# Side-chain replacements in a minibinder against TonB

The chemical problem at this site on TonB, a protein from Enterobacterales, was to cover two kinds of surface with one small chain: a helix with exposed nonpolar side chains, and a strand edge offering backbone hydrogen bonds. All structures and binding outcomes here were computed, and none was measured.

Target sequence: MVKSLLFWAVLLITACSNQTNNQNSAIPKQLIVTAPAYPAYAAANRITGYVKFDYDVGADGKVSEMRIIDSKPRFLFEDAVVKAVSQWRFENNKPYHGLHKSVFFRINYDPGMNKITKVLR

Starting 70-residue minibinder: SEEEEVELLYRLLVEYLERQGDEYFLRELRRMRREGRASKEAYRRLVERILAANPSAGFRAETDGEPKGQ

In the starting model, binder helices 1 and 3 gathered around the target's helical residues Met113, Ile116, Val119 and Leu120. A binder loop led into a strand paired with target Ser102, Phe104 and Arg106. Each trial was compared with the best design so far, called the reference.

## Trial 1: lysine 40 to methionine, arginine 44 to leucine, proline 67 to aspartate

Predicted affinity decreased, and the starting design remained the reference. Binder Lys40 and Arg44, in helix 3, had hydrogen-bonded to the backbone of target Val119 and Leu120, respectively, which nonpolar side chains cannot do. Binder loop position 67 had no stable contact. The variant could not be placed reliably, so the lost bonds are only a plausible cause.

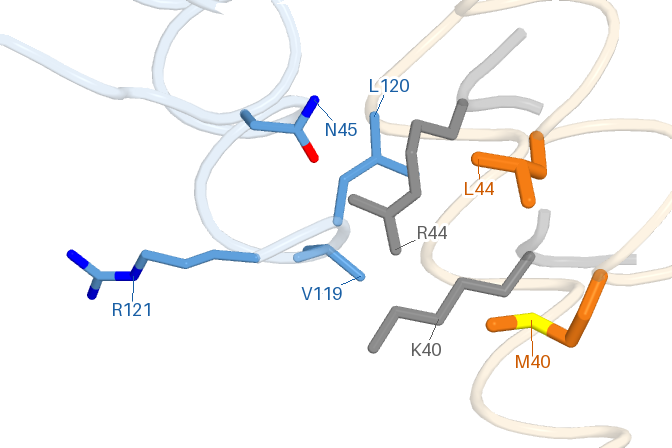
Lysine 40 to methionine and arginine 44 to leucine, overlaid on the earlier pose near target Asn45, Val119 and Leu120, with old side chains gray, new ones orange and target residues blue. These views use one predicted model apiece and draw its polar contacts as dashes; the text goes by what most predictions agree on, which may be fewer bonds.

## Trial 2: tyrosine 43 to phenylalanine, threonine 63 to valine

This pair ranked higher and became the reference. In the binder strand, Thr63 had only grazed the target, whereas Val63 packed against target Ala35, Trp88 and Lys101. Exchanging a hydroxyl for a methyl probably suited this largely nonpolar patch. Binder position 43, in helix 3, brushed target Leu120 with either ring, and its contribution could not be separated.

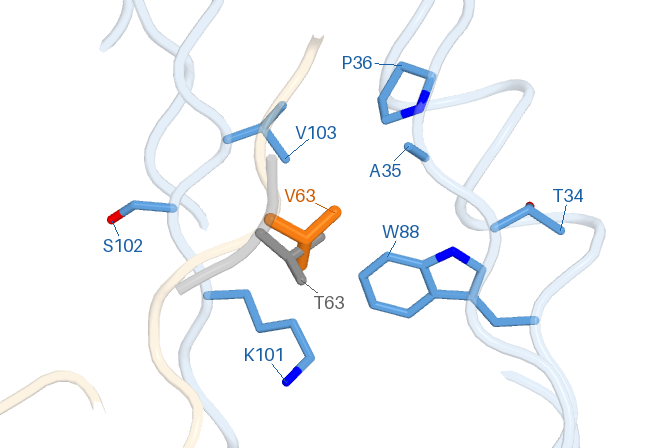
Threonine 63 to valine beside target Ala35, Trp88 and Lys101.

## Trial 3: leucine 51 to aspartate, proline 55 to glutamate

The calculation strongly disfavored these replacements, and they were dropped. Binder Leu51, in helix 3, had lightly touched target Met113, and loop residue Pro55 had rested on target Ala40. Carboxylates are costly to bury against such nonpolar neighbors, although no dependable pose emerged to support that explanation.

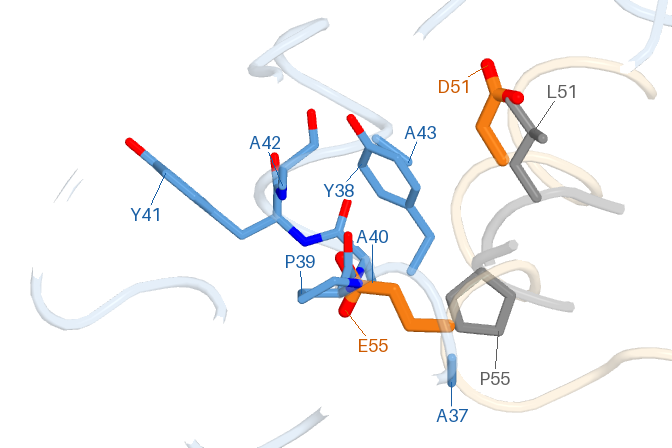
Leucine 51 to aspartate and proline 55 to glutamate, overlaid on the earlier pose near target Ala40 and Ala43.

## Trial 4: phenylalanine 43 to tyrosine, phenylalanine 59 to proline, glutamate 66 to leucine

The variant was inferior by the score and was set aside. In the binder loop, Pro59 kept the phenylalanine's contacts with target Tyr38, Ala43 and Ile107 but lost Arg46. Binder Tyr43 and the strand's Leu66 were marginal to the interface, like their predecessors. These small differences did not identify a cause.

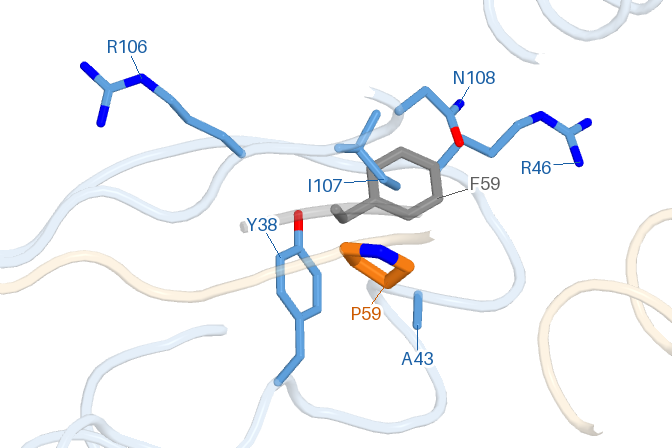
Phenylalanine 59 to proline among target Tyr38, Ala43, Arg46 and Ile107.

## Trial 5: leucine 9 to aspartate, lysine 40 to threonine

Predicted affinity fell sharply, leaving the reference unchanged. Binder Leu9, in helix 1, had lain against target Ile116, Val119 and Leu120, an unlikely home for a charge. Threonine was probably too short to reproduce binder Lys40's bond to the target Val119 backbone. The new pose was too uncertain to check either inference.

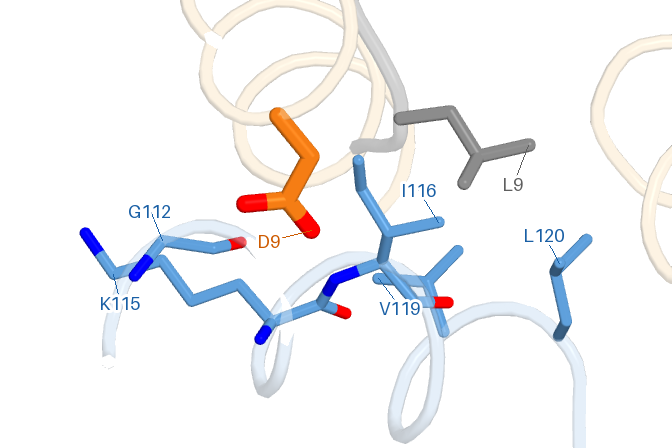
Leucine 9 to aspartate near target Ile116, Val119 and Leu120.

## Trial 6: leucine 51 to lysine, proline 55 to serine

These replacements ranked lower and were not kept. Binder Lys51 packed on target Met113 more fully than leucine had, but Ser55 gave up the proline's contact with target Ala40. Binder Leu9 also left target Ile116, and Arg19 lost its salt bridge to target Asp110. Those losses may have outweighed the local gain.

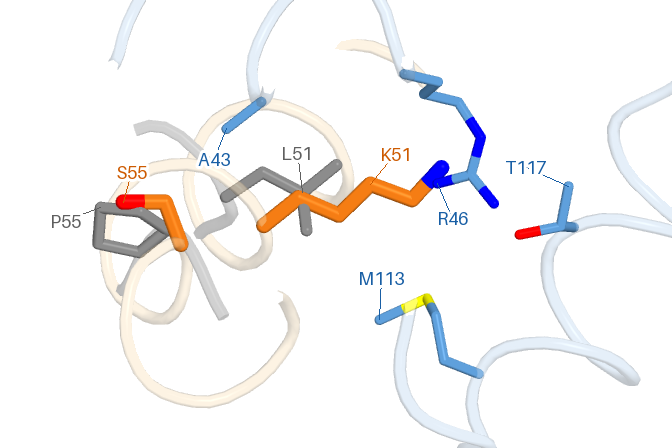
Leucine 51 to lysine and proline 55 to serine, with the old binder overlaid on the new pose, near target Ala43 and Met113.

## Trial 7: phenylalanine 43 to leucine, glutamate 62 to glycine

Predicted affinity was lower, so the reference stood. Gly62 preserved the binder strand's backbone bond to target Phe104 but lost the glutamate's salt bridge to Arg106. Glycine's flexibility may also have loosened the strand. Binder Leu43 lost the ring's faint contact with target Leu120.

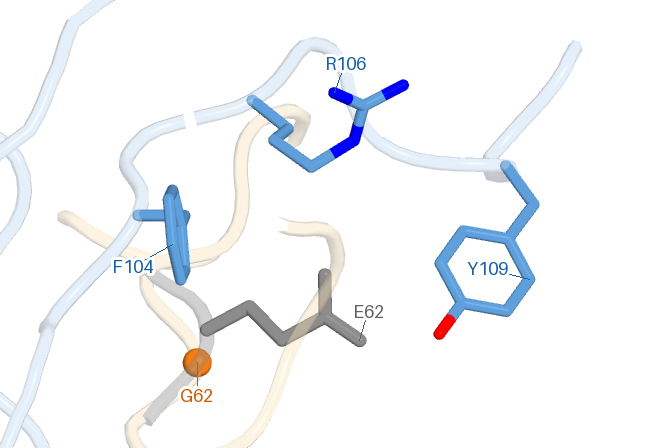
Glutamate 62 to glycine opposite target Phe104 and Arg106.

## Trial 8: lysine 40 to arginine, leucine 51 to phenylalanine, phenylalanine 59 to proline

Predicted affinity increased, and all three replacements were carried forward. Binder Arg40 hydrogen-bonded to the backbone of target Val119, Leu120 and Arg121, where lysine had reached only Val119. Its branched guanidinium group can serve several carbonyls at a helix end.

Binder Phe51 spread over target Ala40, Ala43, Ala44, Tyr109, Met113 and Thr117, far beyond the leucine's reach. Pro59 kept target Tyr38 and Ala43 while trading Arg46 and Ile107 for Asn108 and Tyr109. Proline had also appeared in the lower-ranked trial 4, so its value may have depended on its neighbors.

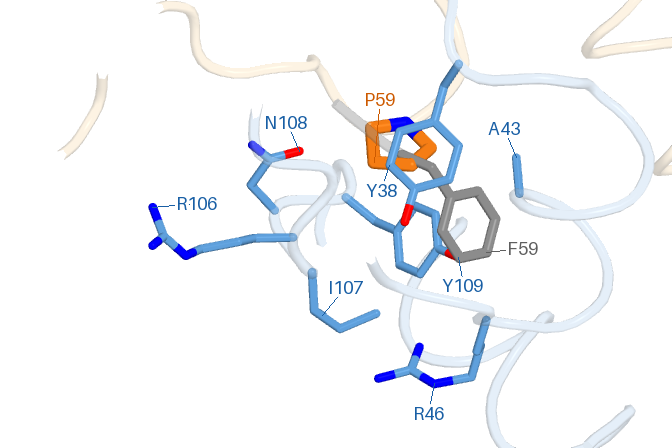
Phenylalanine 59 to proline beside target Tyr38, Ala43, Asn108 and Tyr109.

## Trial 9: arginine 19 to glutamate, arginine 40 to lysine

The pair ranked far lower and was discarded. Charge reversal at binder position 19, in helix 1, removed the salt bridge to target Asp110. Binder Lys40 kept the bond to the target Val119 backbone but lost those to Leu120 and Arg121. Either loss could have contributed.

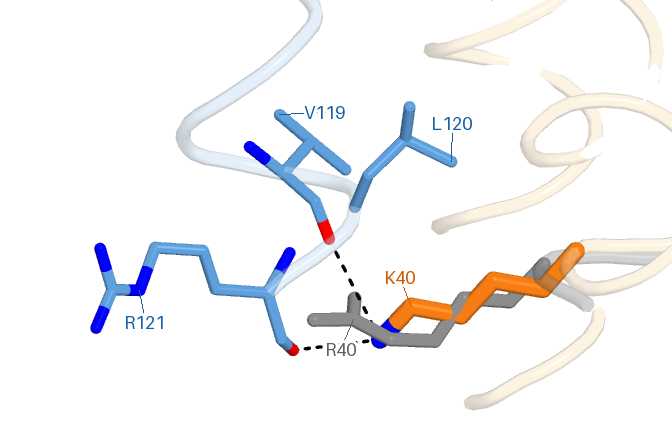
Arginine 40 to lysine near target Val119, Leu120 and Arg121.

## Trial 10: glutamate 5 to threonine, tyrosine 16 to phenylalanine

This variant was markedly inferior by the score and was not retained. In binder helix 1, the shorter Thr5 scarcely reached target Val119, on which glutamate had packed. Phe16 kept target Met113 and Ile116 but exchanged Gly112 for Asp110. Binder Arg40 also lost its bonds to target Leu120 and Arg121, suggesting that the disturbance spread beyond the replaced residues.

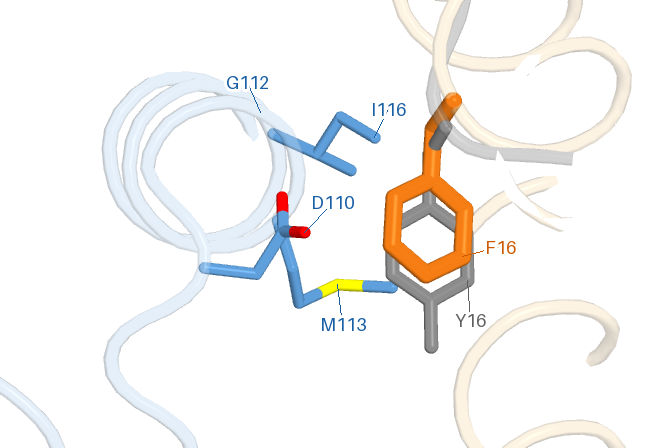
Tyrosine 16 to phenylalanine, with the old binder overlaid on the new pose, near target Asp110, Met113 and Ile116.

## Trial 11: glutamate 5 to lysine, leucine 9 to phenylalanine, leucine 12 to isoleucine

A large decrease in predicted affinity ruled out this set. The original helix 1 residues had together covered target Lys115, Ile116, Val119 and Leu120. A bulkier ring and altered branching may have spoiled that fit, and binder Lys5 added positive charge facing a helix that carries lysines. No trustworthy pose was available to distinguish these effects.

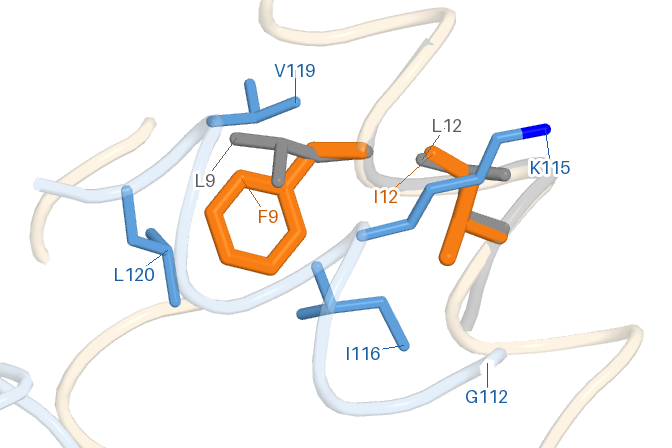
Leucine 9 to phenylalanine and leucine 12 to isoleucine, overlaid on the earlier pose near target Lys115, Ile116, Val119 and Leu120.

## Trial 12: leucine 9 to isoleucine, proline 59 to isoleucine

The calculation heavily disfavored this pair, and the reference held. Binder Ile9 still met target Val119 and Leu120, but Ile59 kept only Ala43 and Tyr109, losing Tyr38 and Asn108. The binder shifted on the target, perhaps because the loop had lost proline's backbone constraint.

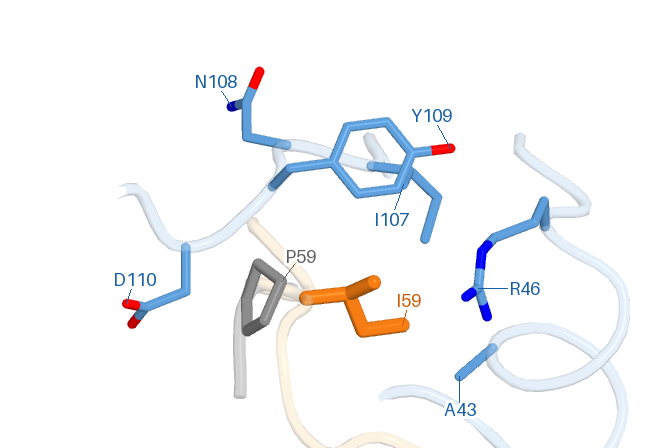
Proline 59 to isoleucine, with the old binder overlaid on the new pose, near target Ala43, Asn108 and Tyr109.

## Trial 13: proline 59 to tyrosine, glutamate 62 to leucine

Predicted affinity was much lower, and neither replacement was kept. Binder Tyr59 retained target Tyr38 and Ala43 and gained Ile107, but left Asn108 and Tyr109. Binder Leu62 packed on target Arg106 without being able to pair with its charge. New backbone bonds from binder Gly58 and Arg60 to target Asn108 and Arg106 apparently did not compensate.

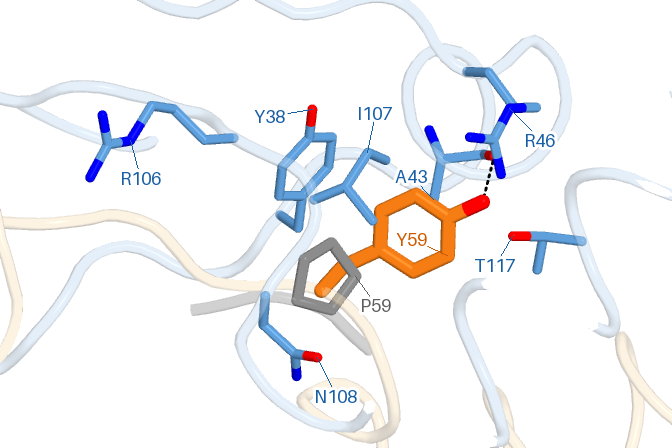
Proline 59 to tyrosine among target Tyr38, Ala43 and Ile107.

## Trial 14: leucine 13 to phenylalanine, arginine 60 to lysine

The design ranked lower and was passed over. Binder Phe13, in helix 1, packed on target Ile116 just as leucine had. In the binder strand, Lys60 lost the hydrogen bond that Arg60's backbone had made to target Asn108 and only skimmed nearby residues, which may account for part of the decline.

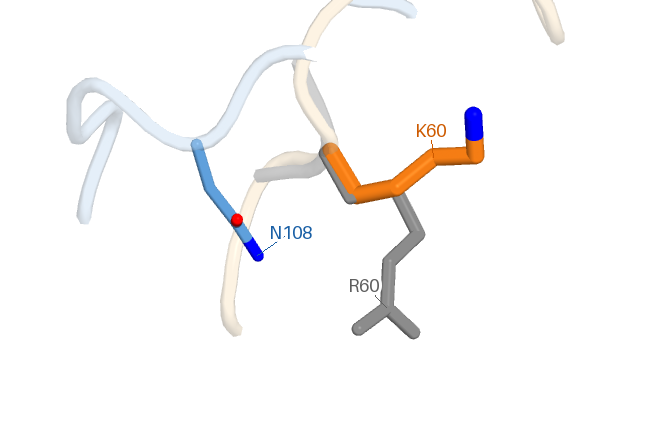
Arginine 60 to lysine near target Asn108.

## Trial 15: proline 59 to tyrosine, arginine 60 to leucine

Predicted affinity decreased greatly, and the reference stayed in place. Binder Leu60 packed on target Ala35, Pro36, Val103 and Phe105 but lost the bond to Asn108, while Tyr59 contacted only Asn108. The new nonpolar contacts seem to have come at the expense of the loop's seat on target Tyr38 and Ala43.

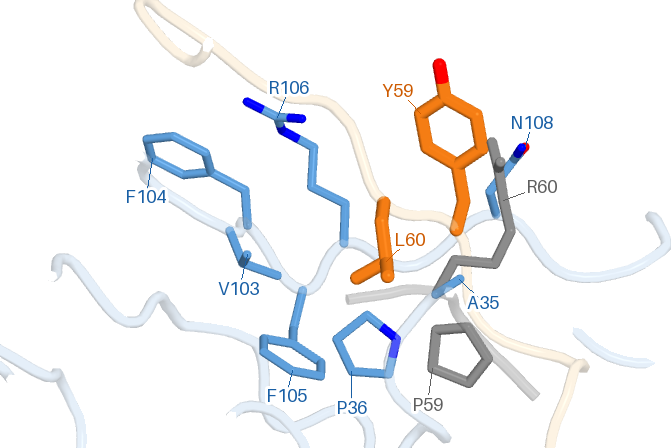
Proline 59 to tyrosine and arginine 60 to leucine, with the old binder overlaid on the new pose, near target Pro36, Phe105 and Asn108.

## Trial 16: arginine 49 to serine, arginine 60 to histidine

This pair was far superior by the score and became the reference. Binder His60 packed on target Arg106 and formed a backbone bond with it, replacing the bond to Asn108. Binder Glu62 also gained packing on Arg106. Histidine, being mostly neutral, may sit more comfortably there than a positive side chain.

Binder position 49, in helix 3, made no lasting contact in either form, though an indirect contribution could not be excluded. The gain came despite helix 3 losing contacts with target Ala40, Tyr41 and Ala44.

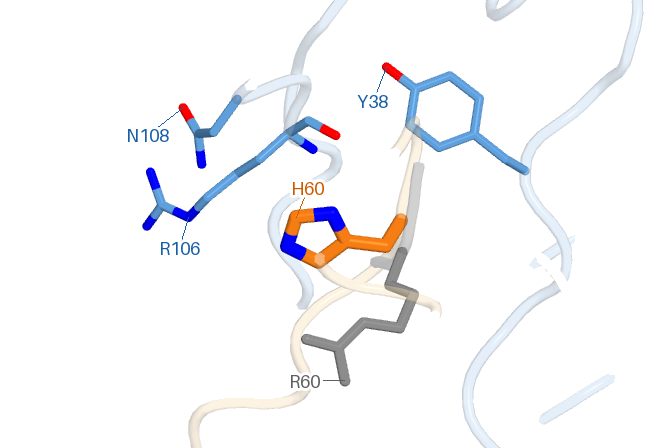
Arginine 60 to histidine beside target Arg106 and Asn108.

## The final design

The best design combined the replacements from trials 2, 8 and 16. It ranked far above the start, with a confidently predicted interface.

Final sequence: SEEEEVELLYRLLVEYLERQGDEYFLRELRRMRREGRASREAFRRLVESIFAANPSAGPHAEVDGEPKGQ

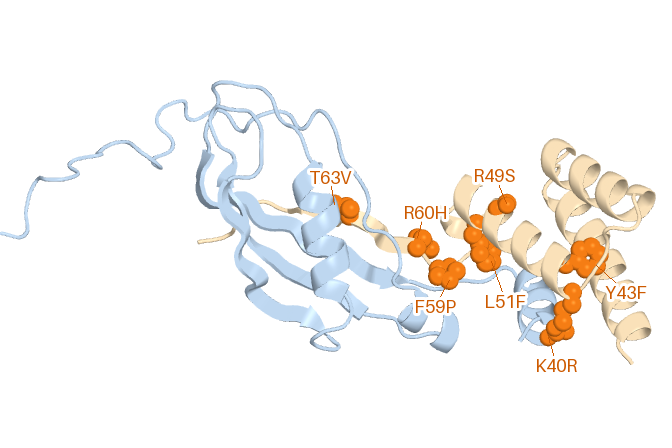
The final complex, with the target pale blue, the binder pale orange and side chains that differ from the start as orange spheres.

## What the predictions favor against TonB

No replacement was tested alone, so these preferences are inferences from combinations.

On the target helix, the predictions favored nonpolar cover for Met113, Ile116, Val119 and Leu120, supplied by binder Leu9, Leu12, Leu13, Tyr16 and Val47, with aromatic Phe51 spanning target Tyr109 and Met113. Long, positive hydrogen-bond donors suited the margins: binder Arg40 and Arg44 at the target's terminal backbone, and Arg19 at target Asp110.

Along the target strand, they favored backbone pairing through binder positions 60, 62 and 64, with histidine and glutamate against target Arg106. Binder Val63 suited the patch around target Trp88. Pro59 suited the surface at target Tyr38 and Ala43 once Arg40 and Phe51 were present.

The designs to avoid, by the calculation, were those that placed carboxylates at binder positions 9 or 51, reshaped the packing face of helix 1, removed the donors at 40 and 44, or gave up the salt bridges to target Asp110 and Arg106.